# Designing an antibody against a Leptospira YbjN domain-containing protein

The target is a YbjN domain-containing protein from Leptospira: MFSNDTSMQIDSSFNSDKPNKINLANRWNQKMRYSRSYLDTDVRLIIESDFDYSGGVSEEAIREFLQKFQILNSQFTTSLILAE

The starting antibody Fv, with its heavy and light chains each numbered sequentially: VH: DVQLQESGPSLVKPSQTLSLTCSVTGDSVTSRLWSWIRKFPGNRLEYMGYVSSSGSTNYNPSLKSRISITRDTSKNQYYLDLNSVTTEDTATYYCANLNRGYWGQGTLVTVSA VL: DIVLTQSPATLSVTPGNSVSLSCRASQSLFLFLHWYQQKSHESPRLLIKYDDELESGIPSRFSGSGSGTDFTLSINSVETEDFGMYFCQQSFTLLLTFGGGTKLEIK

Co-folded model of the target and the binder:
Amino acid sequence: MFSNDTSMQIDSSFNSDKPNKINLANRWNQKMRYSRSYLDTDVRLIIESDFDYSGGVSEEAIREFLQKFQILNSQFTTSLILAE
Amino acid sequence: DVQLQESGPSLVKPSQTLSLTCSVTGDSVTSRLWSWIRKFPGNRLEYMGYVSSSGSTNYNPSLKSRISITRDTSKNQYYLDLNSVTTEDTATYYCANLNRGYWGQGTLVTVSA
Amino acid sequence: DIVLTQSPATLSVTPGNSVSLSCRASQSLFLFLHWYQQKSHESPRLLIKYDDELESGIPSRFSGSGSGTDFTLSINSVETEDFGMYFCQQSFTLLLTFGGGTKLEIK
């Protein structure tokens, strides 16, 4: 198993001028696990997640983390579209 | 208050195009995602597709070759066109924004020779 | 496509009693499951969003709960105005789907 770094972070950003961005981010944080959402200093909507592997992990664990974020990001995107 | 109202013919002949209008009041057609849903006899609901605030569309794959959803910002309306209808397209058609719970009253469209 | 299976198809209840309606999804939806009521000759009425968020104006006797693939709509102390059809609806994908419905009728 490999671990040359202690952690990684993955994120996505979304531009939106819609007034309900903060409510959507807050609902996400209240109801979803394994990621967080907020507005950055440029008022862009962010979803991000991080993974700590300082104790050593399998390649499969890293792959599962990335796959889970893909699902979360796809779901966040769908949620934005449908919340219009 | 936001209100949606469907309008269009109640009877369409097979092979023709079913064309419906949704009139939106109290909100802008360019500010929201607007959908078409239909309810068949027997209470089965089918999501047909949407037009988003940007004008992007997404259609149910079972309808993709026959469906078009468009809008007219000057009239604050959006439209359903369903080509090549058959009797199986007989249903009550609704315009809606599902996330906000806005629905029109529904309009029954019968496809019959 | 995500299939939503509602059970039972028909649920008979005496007013004042409590009921639970089931919606099972063909894959995990997390919290992206919603509930509608539709009475005869009316448009669908949104009751619950995102599994358990009660829509404004909906009586507190309605509640939702769930865990990924299994979702429940509960009605405490059913009132005569509650009889009608209930549908679950998923928004996990852009191809939105509805369950087949549960008819709630007077016993």

Every structure and binding outcome here is a prediction from a model of the interface, not a measurement.

1. Q: What does heavy Asn97→Trp + light Phe92→Ser do to the starting design? A: Predicted affinity holds steady, so the start remains the incumbent, the best design so far. Heavy Trp97 keeps the hydrogen bond to the backbone of target Glu84 and adds packing there. Light Ser92 gives up the packing and backbone hydrogen bond that phenylalanine makes with target Gln75, so gain and loss may cancel.

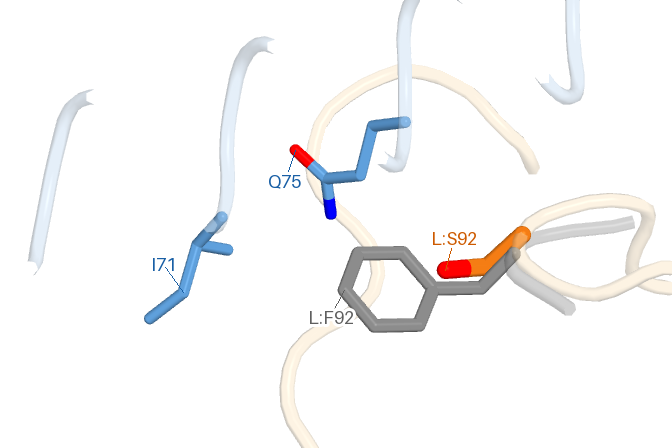
Light Phe92→Ser with target Ile71 and Gln75, showing the old side chain in gray, the new one in orange and target residues in blue. These views use one predicted model apiece and draw its polar contacts as dashes; some don't hold up in repeat predictions, and the text doesn't count them.

2. Q: How does heavy Arg32→Asn + light Ser91→Asn fare? A: It underperforms badly in silico and is dropped. In the incumbent, heavy Arg32 rests against target Glu84, while light Ser91 only grazes target Gln75, Thr78 and Leu82. The mutant cannot be placed reliably on the target, so its contacts offer no explanation.

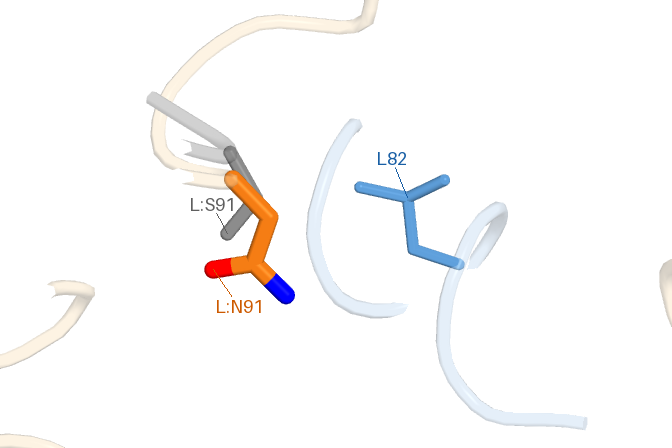
Light Ser91→Asn, shown with target Leu82.

3. Q: What about light Asp52→Tyr + light Phe92→Leu? A: The pair is computed to be neutral, and the incumbent stays. Light Tyr52 trades a salt bridge to target Lys31 for packing against it. Light Leu92 still lies against target Gln75, though without the backbone hydrogen bond. Neither polar contact appears essential.

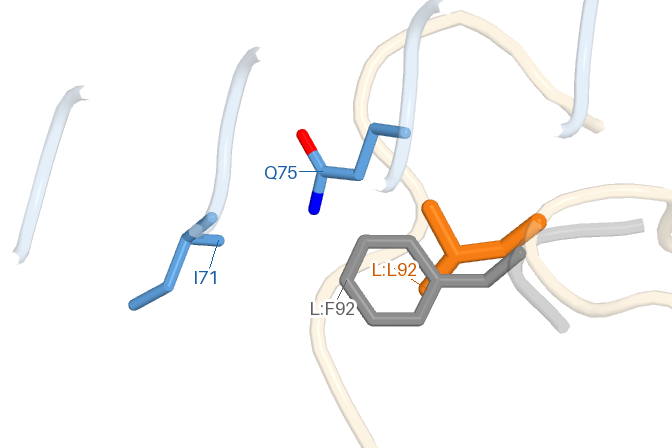
Light Phe92→Leu, shown with target Ile71 and Gln75.

4. Q: What follows from heavy Tyr50→Val + light Tyr50→Asp? A: Predicted affinity falls sharply, and both mutations are discarded. Light Tyr50 leans on target Arg27 in the incumbent, whereas heavy Tyr50 hardly reaches target Ile81. Replacing both rings leaves no trustworthy model of the complex, and this trial cannot say which loss matters.

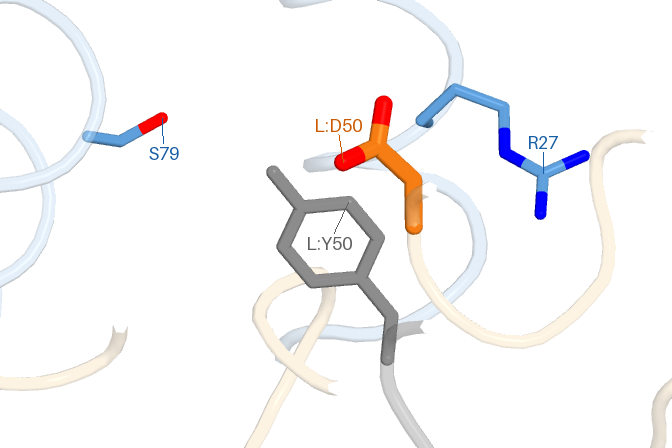
Light Tyr50→Asp, shown with target Arg27 and Ser79.

5. Q: How does heavy Ser52→Arg + light Phe92→His compare? A: It outperforms the incumbent in silico and replaces it. In CDR-H2, heavy Ser52 scarcely meets target Glu84, but the longer arginine forms a salt bridge with it and lies against both it and target Ile81. Light His92 stays against target Gln75 but loses the backbone hydrogen bond. The new charge pair is a plausible source of the gain, although the mutations are not tested separately.

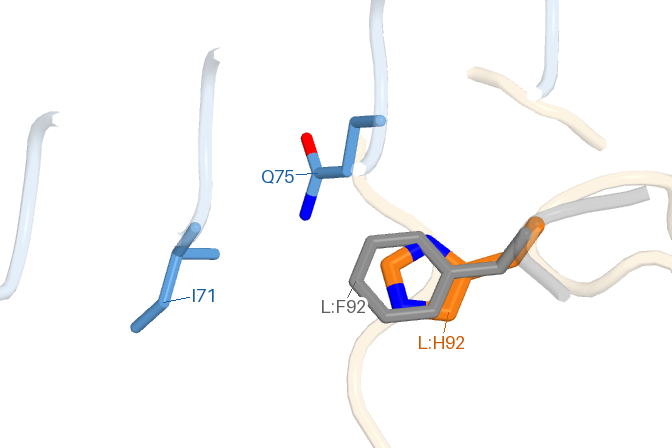
Light Phe92→His, shown with target Ile71 and Gln75.

6. Q: What happens with heavy Arg52→His + light Glu53→Ala? A: The change is computed to be unfavorable and is not kept. Heavy His52 offers target Glu84 a hydrogen bond in place of a salt bridge, and light Ala53 loses the salt bridge to target Arg27. Hydrogen bonds from heavy Arg100 to the target backbone also disappear. Lost charge pairing at either site could be responsible.

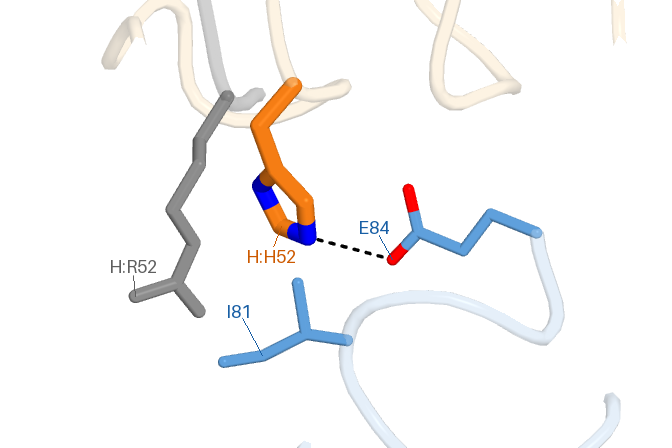
Heavy Arg52→His, shown with target Ile81 and Glu84.

7. Q: What is the effect of light Leu29→Ile + light Leu31→Tyr? A: Predicted affinity rises, making this the incumbent. In CDR-L1, light Leu31 meets only target Lys31, while tyrosine spreads across target Arg27, Lys31 and Met32. A broad ring probably suits those long, flexible side chains. Light His92 also gains a hydrogen bond to target Gln75. Light position 29 makes no lasting target contact either way, but could help by shaping the loop.

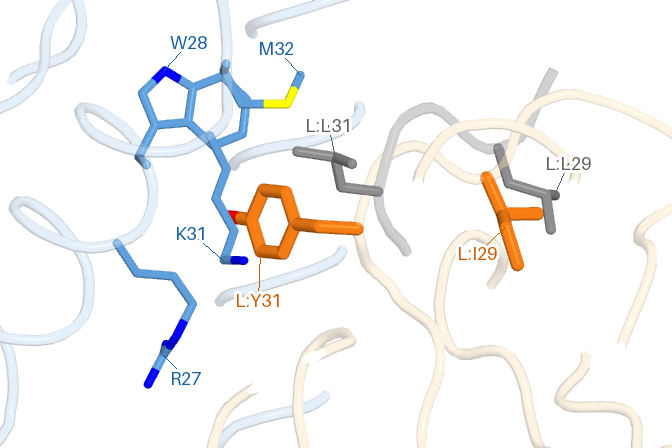
Light Leu29→Ile + light Leu31→Tyr, shown with target Arg27, Trp28, Lys31 and Met32.

8. Q: Where does heavy Asn99→Tyr + light Leu96→Val lead? A: It ties in silico, leaving the incumbent in place. Heavy Tyr99 sits against target Ala83 just as asparagine does, so its ring finds no new partner. The shorter light Val96 nearly loses touch with target Leu82, at no evident net cost.

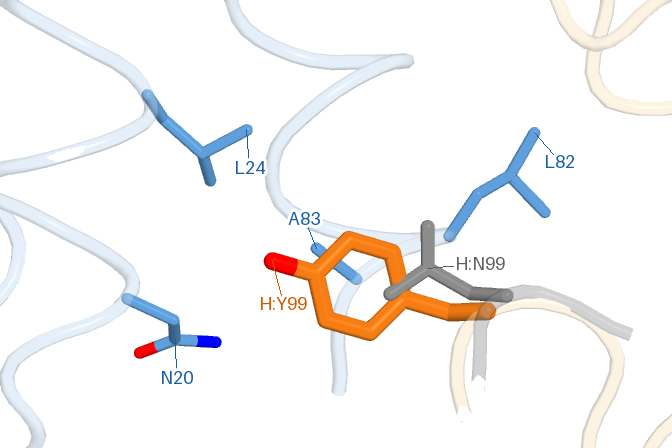
Heavy Asn99→Tyr, shown with target Asn20, Leu24, Leu82 and Ala83.

9. Q: And heavy Arg100→Ala + light Phe30→Leu? A: Predicted affinity is about the same, and neither mutation is kept. Heavy Ala100 loses arginine's hydrogen bonds to the backbone of target Ala83 and Glu84. Light Leu30 keeps contact with target Met32 and adds target Gln75. New hydrogen bonds, from heavy Asn99 to target Ala83 and heavy Ser31 to target Lys18, may compensate for the missing arginine.

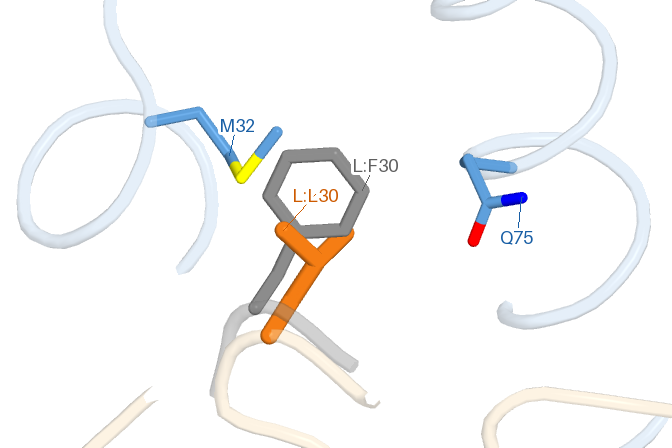
Light Phe30→Leu, shown with target Met32 and Gln75.

10. Q: What comes of heavy Arg52→Phe + light Thr93→Tyr? A: The pair is computed to be strongly unfavorable and is rejected. Heavy Phe52 still covers target Ile81 and Glu84 but cannot form the salt bridge, and heavy Leu33 and Ser53 also lose contacts with that glutamate. Light Tyr93 lacks even threonine's faint contact with target Thr78 and Leu82. Packing seems a poor substitute for charge, though the tyrosine may share the blame.

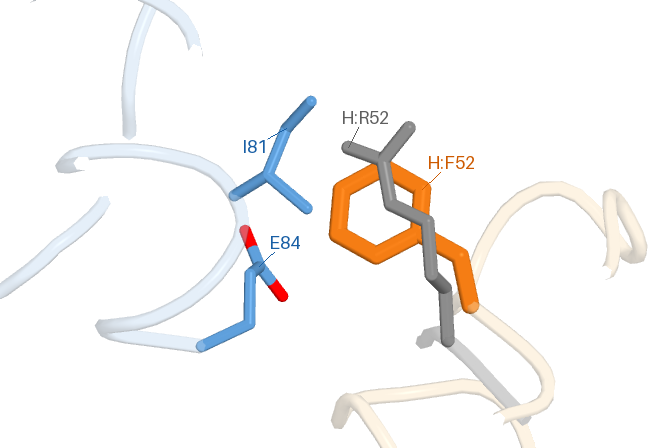
Heavy Arg52→Phe, shown with target Ile81 and Glu84.

11. Q: How does light Tyr31→Phe + light Phe32→Tyr perform? A: It draws level in silico, so the incumbent stands. Light Phe31 spans target Arg27, Lys31 and Met32 as tyrosine does, suggesting that the ring matters more than its hydroxyl. Light Tyr32 adds a hydrogen bond to target Ser79 without a net predicted benefit.

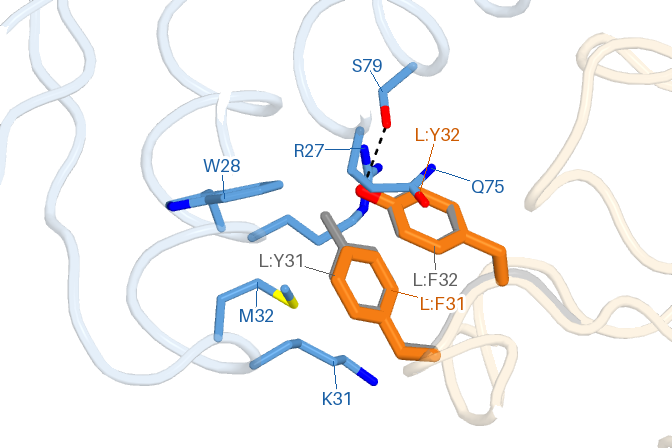
Light Tyr31→Phe + light Phe32→Tyr, shown with target Arg27, Trp28, Lys31, Met32, Gln75 and Ser79.

12. Q: What does heavy Asn97→Leu + light Asp51→Phe do? A: Predicted affinity hardly moves, and the pair is set aside. Heavy Leu97 loses the hydrogen bond to the backbone of target Glu84, and light Phe51 swaps a salt bridge with target Lys31 for packing. Heavy Arg100 releases the target backbone while heavy Asn99 bonds to it at target Leu82, Ala83 and Glu84, so CDR-H3 seems to have alternative grips.

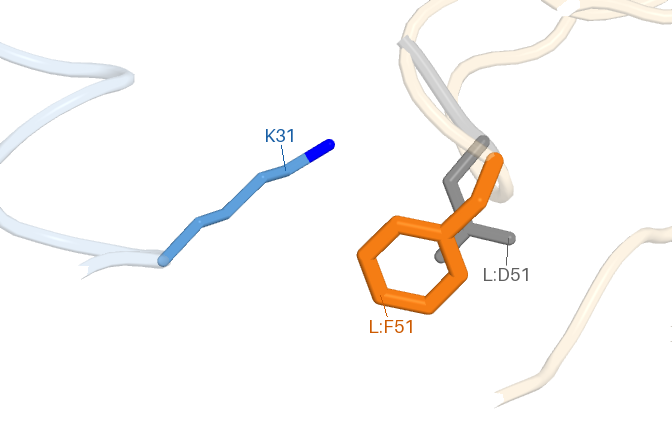
Light Asp51→Phe, shown with target Lys31.

13. Q: What about heavy Arg52→Met + light Phe32→Val? A: This variant underperforms in silico and is dropped. Heavy Met52 preserves contact with target Ile81 and Glu84, but not the salt bridge. Light Val32 only brushes target Gln75, where phenylalanine covers target Gln75 and Ser79, and light Leu96 slips off target Leu82. Lost charge, lost bulk or both could explain the result.

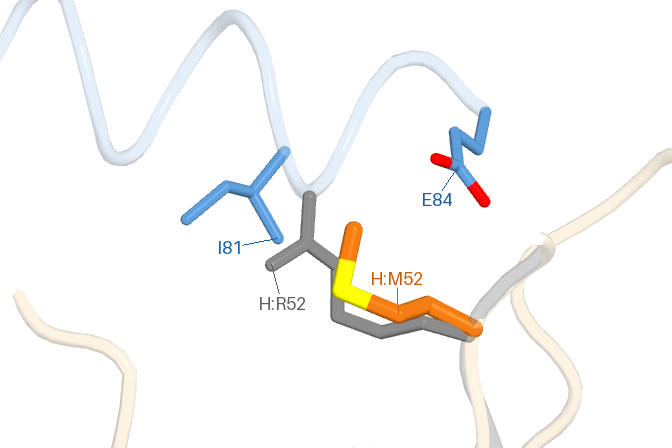
Heavy Arg52→Met, shown with target Ile81 and Glu84.

14. Q: How does heavy Arg52→Lys + light Tyr50→Asp turn out? A: It is computed to be neutral, and the incumbent remains. Heavy Lys52 lies against target Glu84 without a modeled salt bridge, so a nearby positive charge may be enough. Light Asp50 replaces packing against target Arg27 with a backbone hydrogen bond. Its tolerance here casts suspicion on heavy Tyr50→Val in trial 4, although the backgrounds differ.

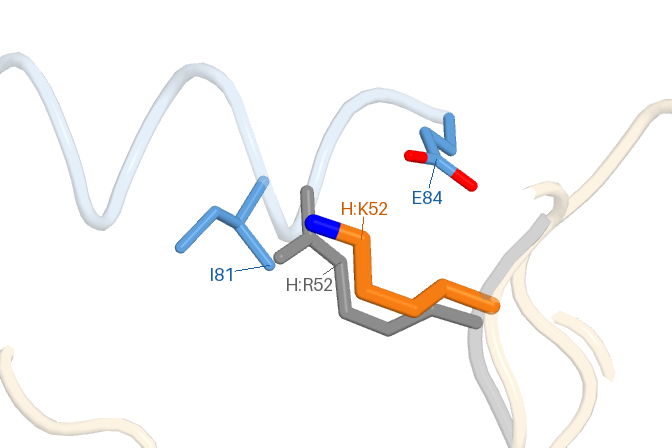
Heavy Arg52→Lys, shown with target Ile81 and Glu84.

15. Q: What results from heavy Ser53→Asp + heavy Asn99→Asp? A: Predicted affinity is essentially unchanged, so neither is adopted. Heavy Asp53 loses serine's hydrogen bonds to target Glu84, while heavy Asp99 stays against target Ala83. New contacts elsewhere, including a salt bridge from light Asp52 to target Arg27, may offset the loss.

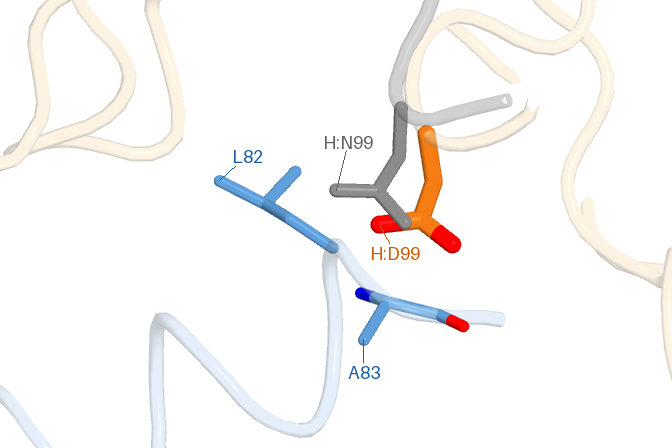
Heavy Asn99→Asp, shown with target Leu82 and Ala83.

16. Q: What happens with heavy Arg32→Ser + light His92→Phe? A: It matches the incumbent in silico and does not replace it. Heavy Ser32 largely withdraws from target Glu84, while heavy Leu33 gains a backbone hydrogen bond there. Light Phe92 recovers its original contacts with target Gln75. That this reversal is tolerated suggests, without proving, that heavy Arg52 drives the gain in trial 5.

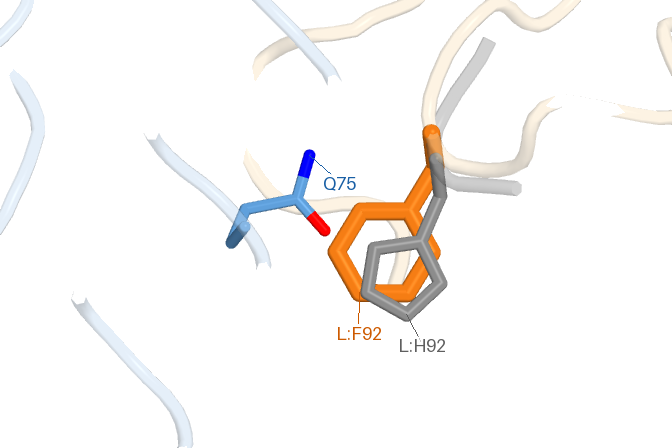
Light His92→Phe, shown with target Gln75.

The best design overall is the incumbent from trial 7: VH: DVQLQESGPSLVKPSQTLSLTCSVTGDSVTSRLWSWIRKFPGNRLEYMGYVRSSGSTNYNPSLKSRISITRDTSKNQYYLDLNSVTTEDTATYYCANLNRGYWGQGTLVTVSA VL: DIVLTQSPATLSVTPGNSVSLSCRASQSIFYFLHWYQQKSHESPRLLIKYDDELESGIPSRFSGSGSGTDFTLSINSVETEDFGMYFCQQSHTLLLTFGGGTKLEIK

It carries heavy Ser52→Arg + light Leu29→Ile + light Leu31→Tyr + light Phe92→His. It far outperforms the start in silico, and its interface is predicted with moderate confidence.

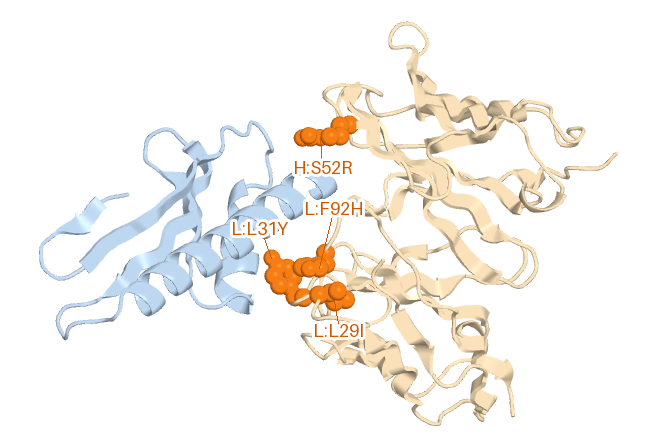
The whole final complex, with the target in pale blue, the binder in pale orange and side chains that differ from the start as orange spheres.

So what does this target want from a binder? Near target Glu84, the predictions favor a positive side chain at heavy position 52, either arginine or apparently lysine. Across target Arg27, Lys31 and Met32, they favor an aromatic ring at light position 31, with tyrosine and phenylalanine looking comparable.

Around these sites, heavy Leu33 and light Leu94 and Leu96 cover the hydrophobic patch at target Ile81 and Leu82, and the ring of light Phe32 covers target Gln75 and Ser79. Acidic light residues 51 to 53 pair with target Arg27 and Lys31, though either aspartate can give way to a ring. Light position 92 and heavy positions 97, 99 and 100 appear tolerant of varied side chains.

The predictions argue against an uncharged replacement for heavy Arg52, a small side chain at light position 32, and removing the charge of light Glu53. They also advise caution with heavy Tyr50→Val, heavy Arg32→Asn, light Ser91→Asn and light Thr93→Tyr. Each of these warnings comes from paired mutations, so the blame on any single one remains an inference.